# Redesigning a minibinder against a VapC family toxin

Our target is a bacterial VapC family toxin from a type II toxin-antitoxin system: MKQKVYIETSVVSYLSGRLSRDIVIVGRQEITRGIWPLLIERFDCYISALVREEVERGDPDAAGSRLAALAGMTALAISDEARDLAKAMIRNRLMPPRFAEDALHIAIAAVNGMDYVLTWNFRHINNVQIKVKIESFLESYGYEPPLVCSPEELFGEWP

We start from this 64-residue, three-helix minibinder: QTAREELERLFRSMSKEEKESFLARSEKSIERFEKAVAETGSEGGKYLLAFMEEMYAKLKEMYQ

The site centres on a target helix carrying Ile23, Val24, Val26, Gly27, Glu30, Ile31 and Arg33, and the preceding loop with Leu19 and Arg21. The binder's first helix lies against Leu19, Val26 and Glu30, its second meets Arg21 and Ile23, and its third runs along the target helix.

All the structures and outcomes we will see are model predictions, and none comes from an experiment. At each step, we compare a variant with the parent sequence, the best design up to that point. Changes are always made in the binder.

## F22Q

We begin with F22Q, and predicted binding is about the same. The binder's Phe22 rests against the target's Arg21, whereas glutamine hydrogen-bonds to that arginine's backbone. Meanwhile, the binder's Arg25 loses its own bond to that backbone, so gains and losses may cancel. We keep phenylalanine.

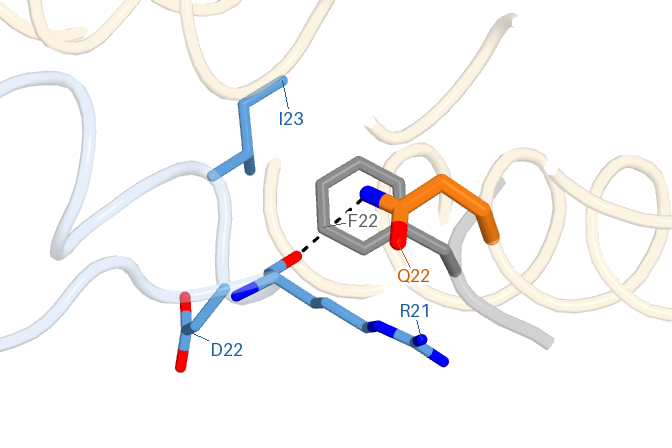
F22Q near the target's Arg21, Asp22 and Ile23, with the old side chain in gray, the new one in orange and target residues in blue. Throughout, dashed lines are the polar contacts of just the one model drawn; the text goes by what most predictions agree on, which may be fewer bonds.

## E6Y+G44K

The pair E6Y+G44K is level with the parent sequence by the score. Tyr6 gives up glutamate's salt bridge to the target's Arg33 but hydrogen-bonds to the backbone of target Leu19 and Ser20. Lys44 pairs with the target's Glu153, yet also approaches its like-charged Lys131. We cannot separate the two effects, and keep neither change.

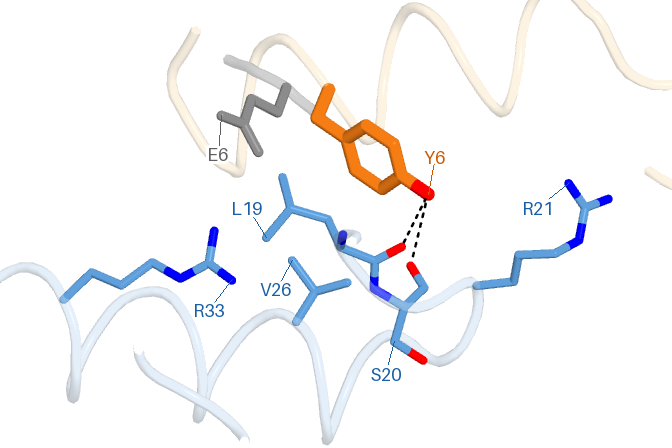
E6Y with the target's Leu19, Ser20, Arg21, Val26 and Arg33.

## L48Y

L48Y is predicted to bind worse. The binder's Leu48 sits against the target's Gly27 and Ile31, where the helices come close. The variant cannot be placed reliably, so we have no new contacts to read. Plausibly the ring is too bulky for the gap.

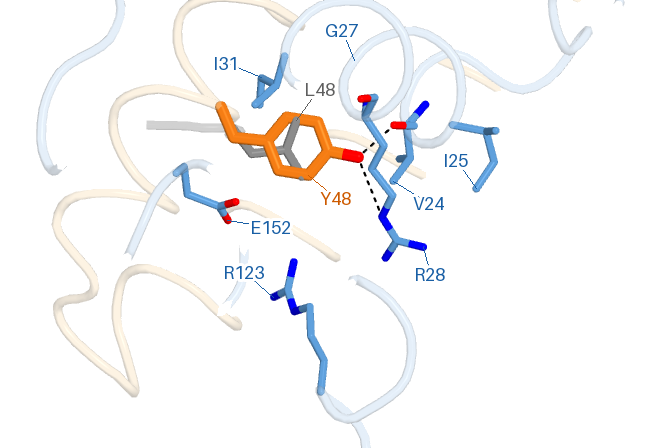
L48Y with target residues including Val24, Gly27, Arg28 and Ile31.

## F51Q

With F51Q, the modelled interface is about as good as before. The binder's Phe51 covers the target's Val26, Gly27 and Glu30, while glutamine finds no lasting partner. The binder's Met55 now reaches Val26, which may compensate. Phenylalanine stays.

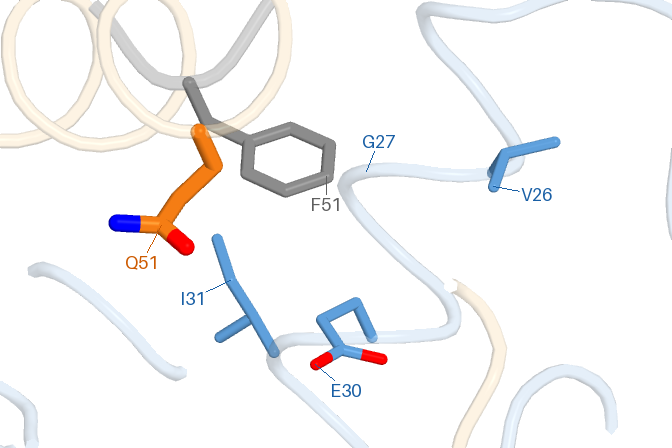
F51Q with the target's Val26, Gly27, Glu30 and Ile31.

## Y47K

The predicted effect of Y47K is neutral. Tyrosine leans on the target's Ile31. Lysine turns to the target's tail instead, forming a salt bridge with Glu157, bonding to the Gly156 backbone and lying along Trp158. These contacts bring no net gain, and we leave the change behind.

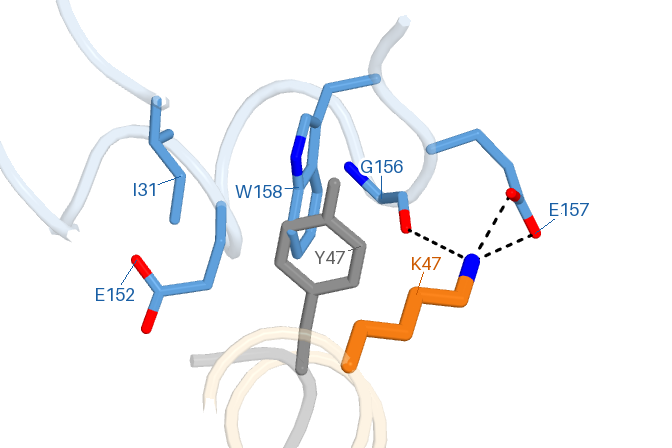
Y47K with the target's Ile31, Glu152, Gly156, Glu157 and Trp158.

## S26P

S26P is predicted to diminish binding greatly. The binder's Ser26 touches the target's Ile23 from within helix 2, and the variant has no trustworthy bound arrangement. Proline cannot donate a helical backbone hydrogen bond, so it probably distorts this helix.

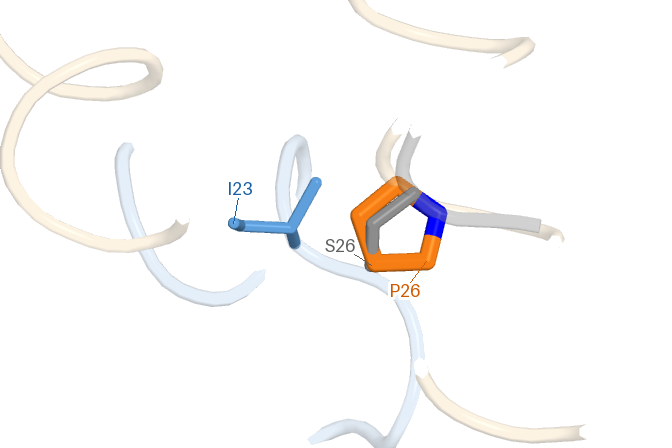
S26P, laid onto the pose of the parent sequence, beside the target's Ile23.

## A3R

A3R leaves predicted binding essentially unchanged. Alanine meets only the target's Glu30. Arginine also reaches target Leu19 and Gln29 and bonds to the Gly17 backbone. But it brings positive charge near the target's Arg33, which loses its salt bridge with the binder's Glu6. Repulsion may offset the extra reach, and we do not adopt it.

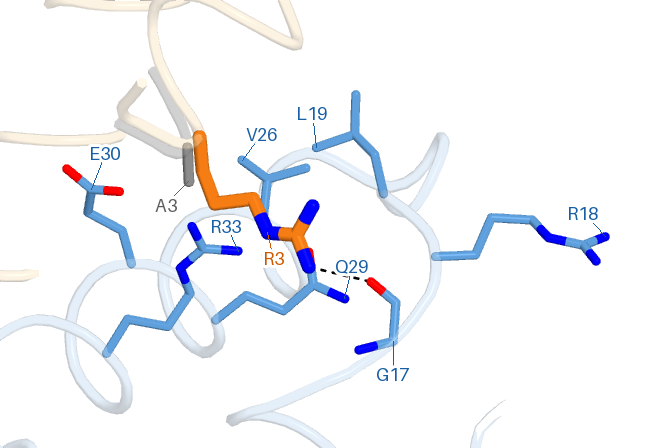
A3R with target residues including Gly17, Leu19, Gln29, Glu30 and Arg33.

## R25F+M55I

R25F+M55I is inferior by the score. The binder's Arg25 hydrogen-bonds to the backbone of target Arg21, which phenylalanine cannot do; the ring lies against the target's Asp22. Ile55 sits closer to target Ile23 than methionine does, but elsewhere helix 3 loses contacts with target Val26 and Ile31. Either change could be responsible, and both are dropped.

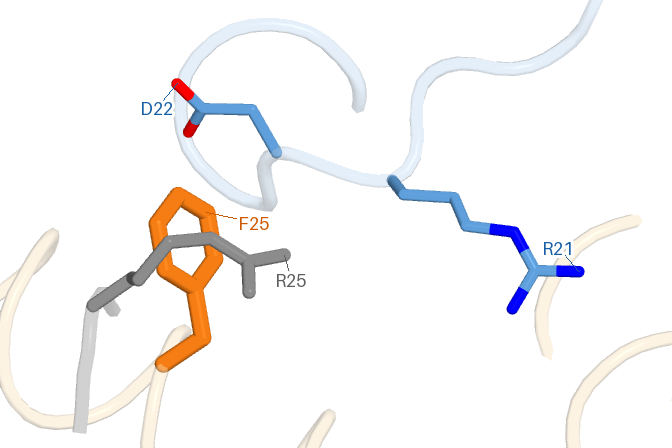
R25F with the target's Arg21 and Asp22.

## E43P

With E43P, the modelled interface improves. Neither glutamate nor proline holds a contact with the target, so contacts do not explain this. Position 43 is at the start of helix 3, where proline fits well and may steady the backbone. This variant becomes the parent sequence.

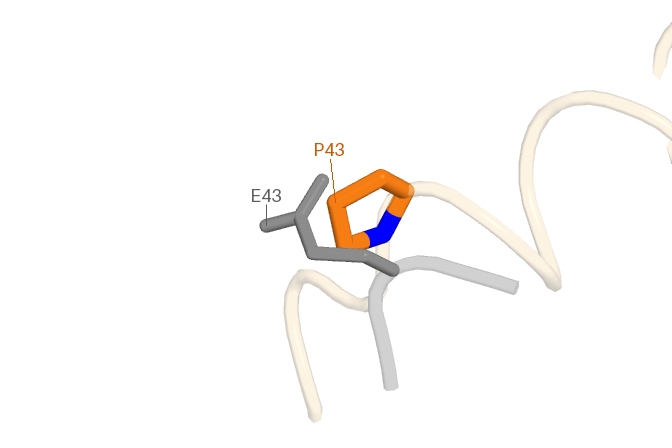
E43P, with no target residue close enough to be drawn.

## E6D

E6D makes no real difference to predicted binding. The shorter aspartate still touches the target's Leu19 but no longer bridges to its Arg33. That suggests the salt bridge is dispensable here. We stay with glutamate.

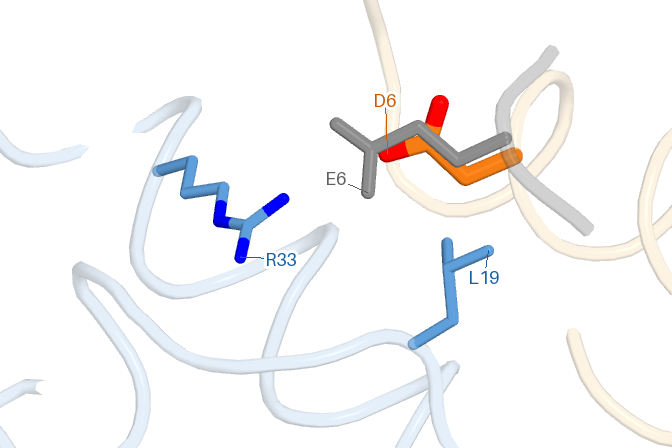
E6D with the target's Leu19 and Arg33.

## Y47L

By the score, Y47L ties with the parent sequence. The binder's Tyr47 now lies against the target's Glu157 and Trp158, and leucine meets target Glu152 instead. Like lysine earlier, it suggests a tolerant position with interchangeable partners. Tyrosine remains.

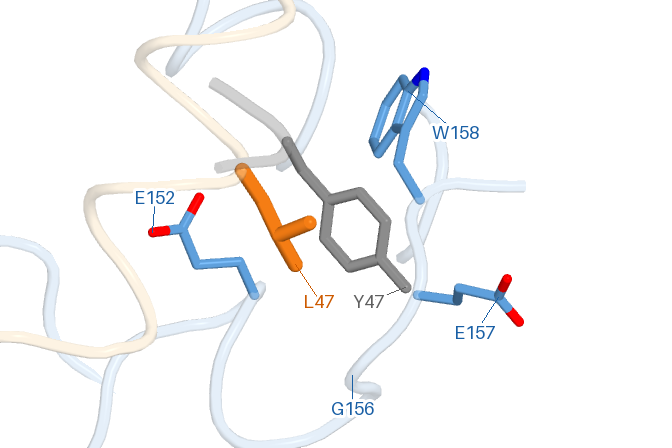
Y47L with the target's Glu152, Gly156, Glu157 and Trp158.

## T2I

For T2I, the predicted effect is negligible. Threonine and isoleucine both merely graze the target's Glu30 from the binder's N-terminal end. A more hydrophobic side chain seems to have little to bury there, and we do not keep it.

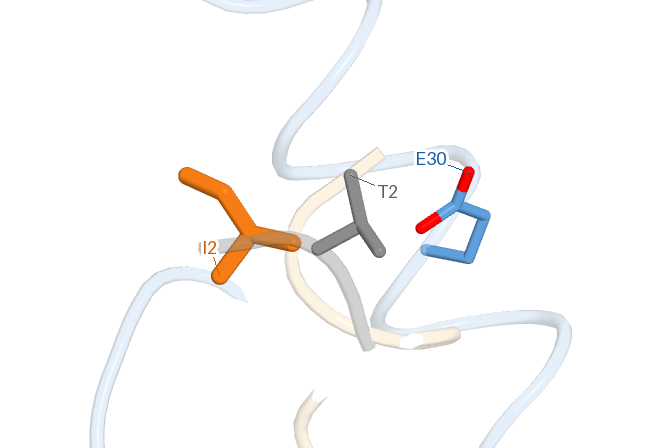
T2I beside the target's Glu30.

## L48Q

L48Q is predicted to boost binding. Glutamine keeps leucine's contacts with the target's Gly27 and Ile31 and adds a hydrogen bond to the backbone of its Val24. Unlike tyrosine, it is slender, so it may supply a polar group without crowding.

Farther away, the binder's Met14 settles against the target's Arg21, its Glu18 forms a salt bridge with that arginine, and its Arg4 pairs with target Glu30. These may contribute too. The parent sequence now carries E43P+L48Q.

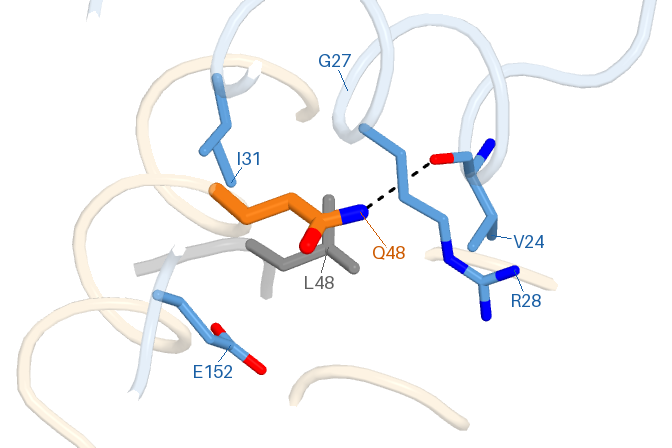
L48Q with the target's Val24, Gly27, Arg28, Ile31 and Glu152.

## L7F

With L7F, the modelled interface deteriorates. Leucine touches the target's Val26, and phenylalanine spans both Val26 and Leu19. The binder's Phe22 and Met55 also gain hydrophobic contacts, while its Arg4 loses the salt bridge to target Glu30. That loss may matter, but the contacts give no clear explanation. We set this variant aside.

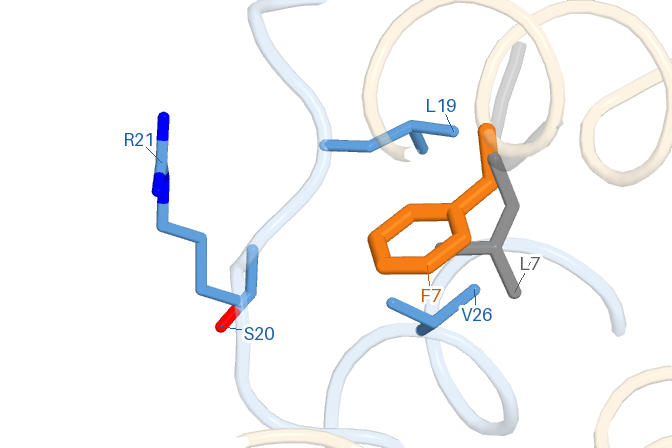
L7F with the target's Leu19, Ser20, Arg21 and Val26.

## E6H

E6H is predicted to bind far worse. Histidine stays against the target's Leu19 and bonds to its Ser20 backbone, giving up the bridge to Arg33. Aspartate and tyrosine lose that bridge too, in variants that hold level, so it is an unlikely explanation. More telling, perhaps, the binder's Met14, Glu18 and Phe22 all lose hold of the target's Arg21.

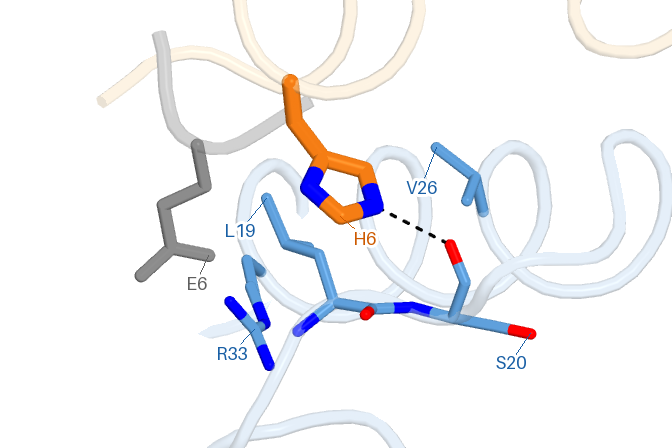
E6H with the target's Leu19, Ser20, Val26 and Arg33.

## F51D

The predicted effect of F51D is strongly negative. Aspartate abandons the ring's contacts with the target's Val26, Gly27 and Glu30 and puts a negative charge next to that glutamate. Several contacts with target Arg21 also vanish. Since neutral glutamine is tolerated here in the starting design, charge is a likelier cause than losing the ring.

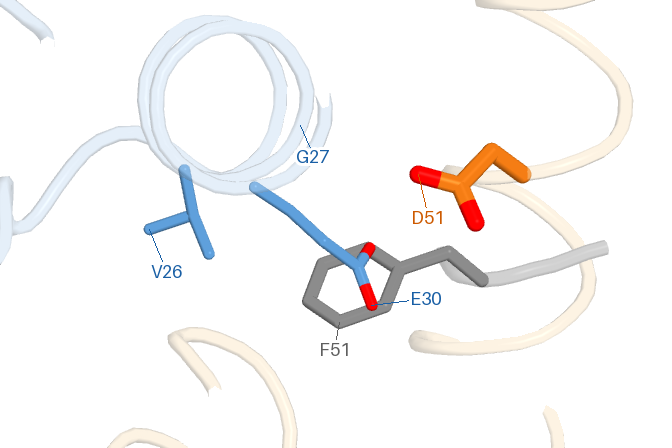
F51D with the target's Val26, Gly27 and Glu30.

## G44S

G44S is predicted to diminish binding. Glycine only brushes the target's Ile31, Glu152 and Trp158. Serine presses against Glu152, and the backbone of the binder's Gly45 loses its hydrogen bond to that residue. A local shift may be the cost, although the earlier variant with Lys44 holds level, so side chains are not simply excluded.

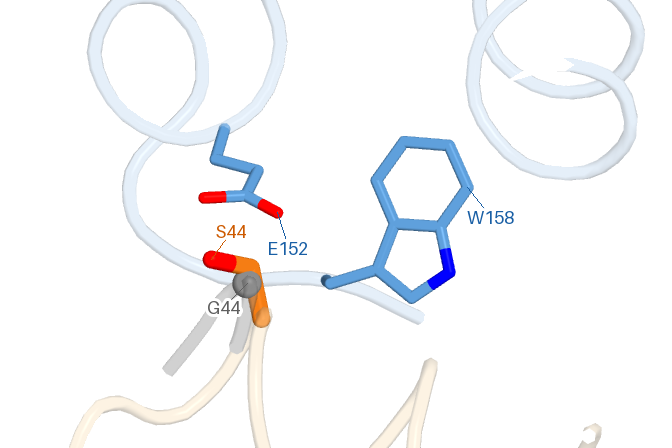
G44S with the target's Glu152 and Trp158.

## M14N

M14N is far inferior by the score. Methionine, in the loop after helix 1, lies against the target's Arg21, which the shorter, polar asparagine hardly reaches. The binder's Leu10 and Glu18 also let go of Arg21, and its Leu7 leaves target Val26. Methionine appears to support this whole cluster.

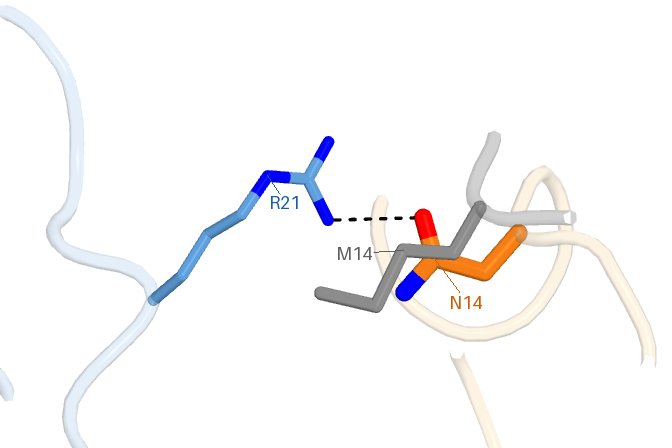
M14N beside the target's Arg21.

## A3V+L7F

A3V+L7F is predicted to bind better, and we keep both changes. Valine retains alanine's contact with the target's Glu30 and extends to its Leu19. Phe7 again spans target Leu19 and Val26, and the binder's Arg4 again loses its salt bridge.

Because L7F alone is inferior by the score, valine makes the difference in this background, perhaps by completing a hydrophobic patch around Leu19. We have not seen A3V alone, so we cannot say whether it needs the ring.

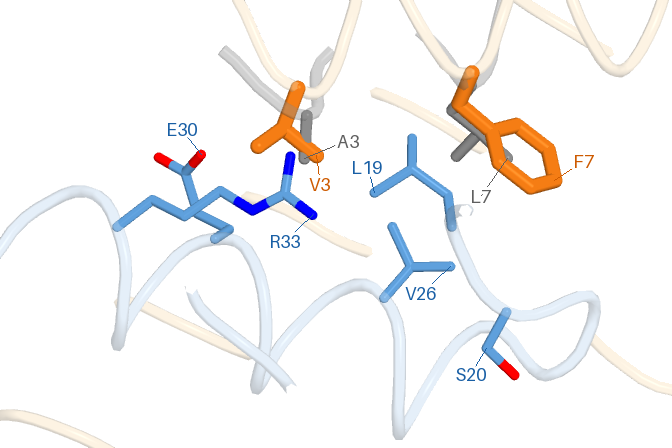
A3V+L7F with the target's Leu19, Ser20, Val26, Glu30 and Arg33.

## What this target wants from a binder

The best design carries A3V+L7F+E43P+L48Q. It is predicted to bind far better than the starting design, with a confidently modelled interface: QTVREEFERLFRSMSKEEKESFLARSEKSIERFEKAVAETGSPGGKYQLAFMEEMYAKLKEMYQ

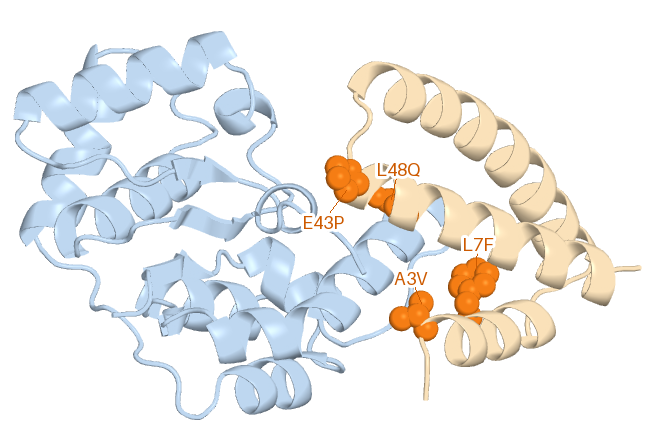
The final complex, with the target in pale blue, the binder in pale orange and side chains that differ from the start as orange spheres.

The predictions favor hydrophobic cover for the target's Leu19 and Val26, supplied by the binder's Val3 and Phe7 together. They also favor an enclosed target Arg21. The binder's Leu10, Met14 and Phe22 lie against it, Glu18 answers its charge, and Arg25 bonds to its backbone. The long, nonpolar side chain at position 14 looks especially important.

Along the target helix, the models prefer a slender hydrogen-bonding glutamine at binder position 48, near target Val24 and Gly27, and an uncharged residue at 51. The binder's Met52 and Met55 add cover around target Ile23. Proline suits position 43, at the start of helix 3, while positions 2 and 47 look forgiving.

The predictions argue against proline within helix 2 at 26, a bulky ring at 48, and negative charge at 51, facing the target's Glu30. They also disfavor histidine at 6, asparagine at 14, serine at 44, and Phe7 with alanine still at 3. Extra contacts alone do not ensure better predicted binding, so judge each side chain together with its neighbours.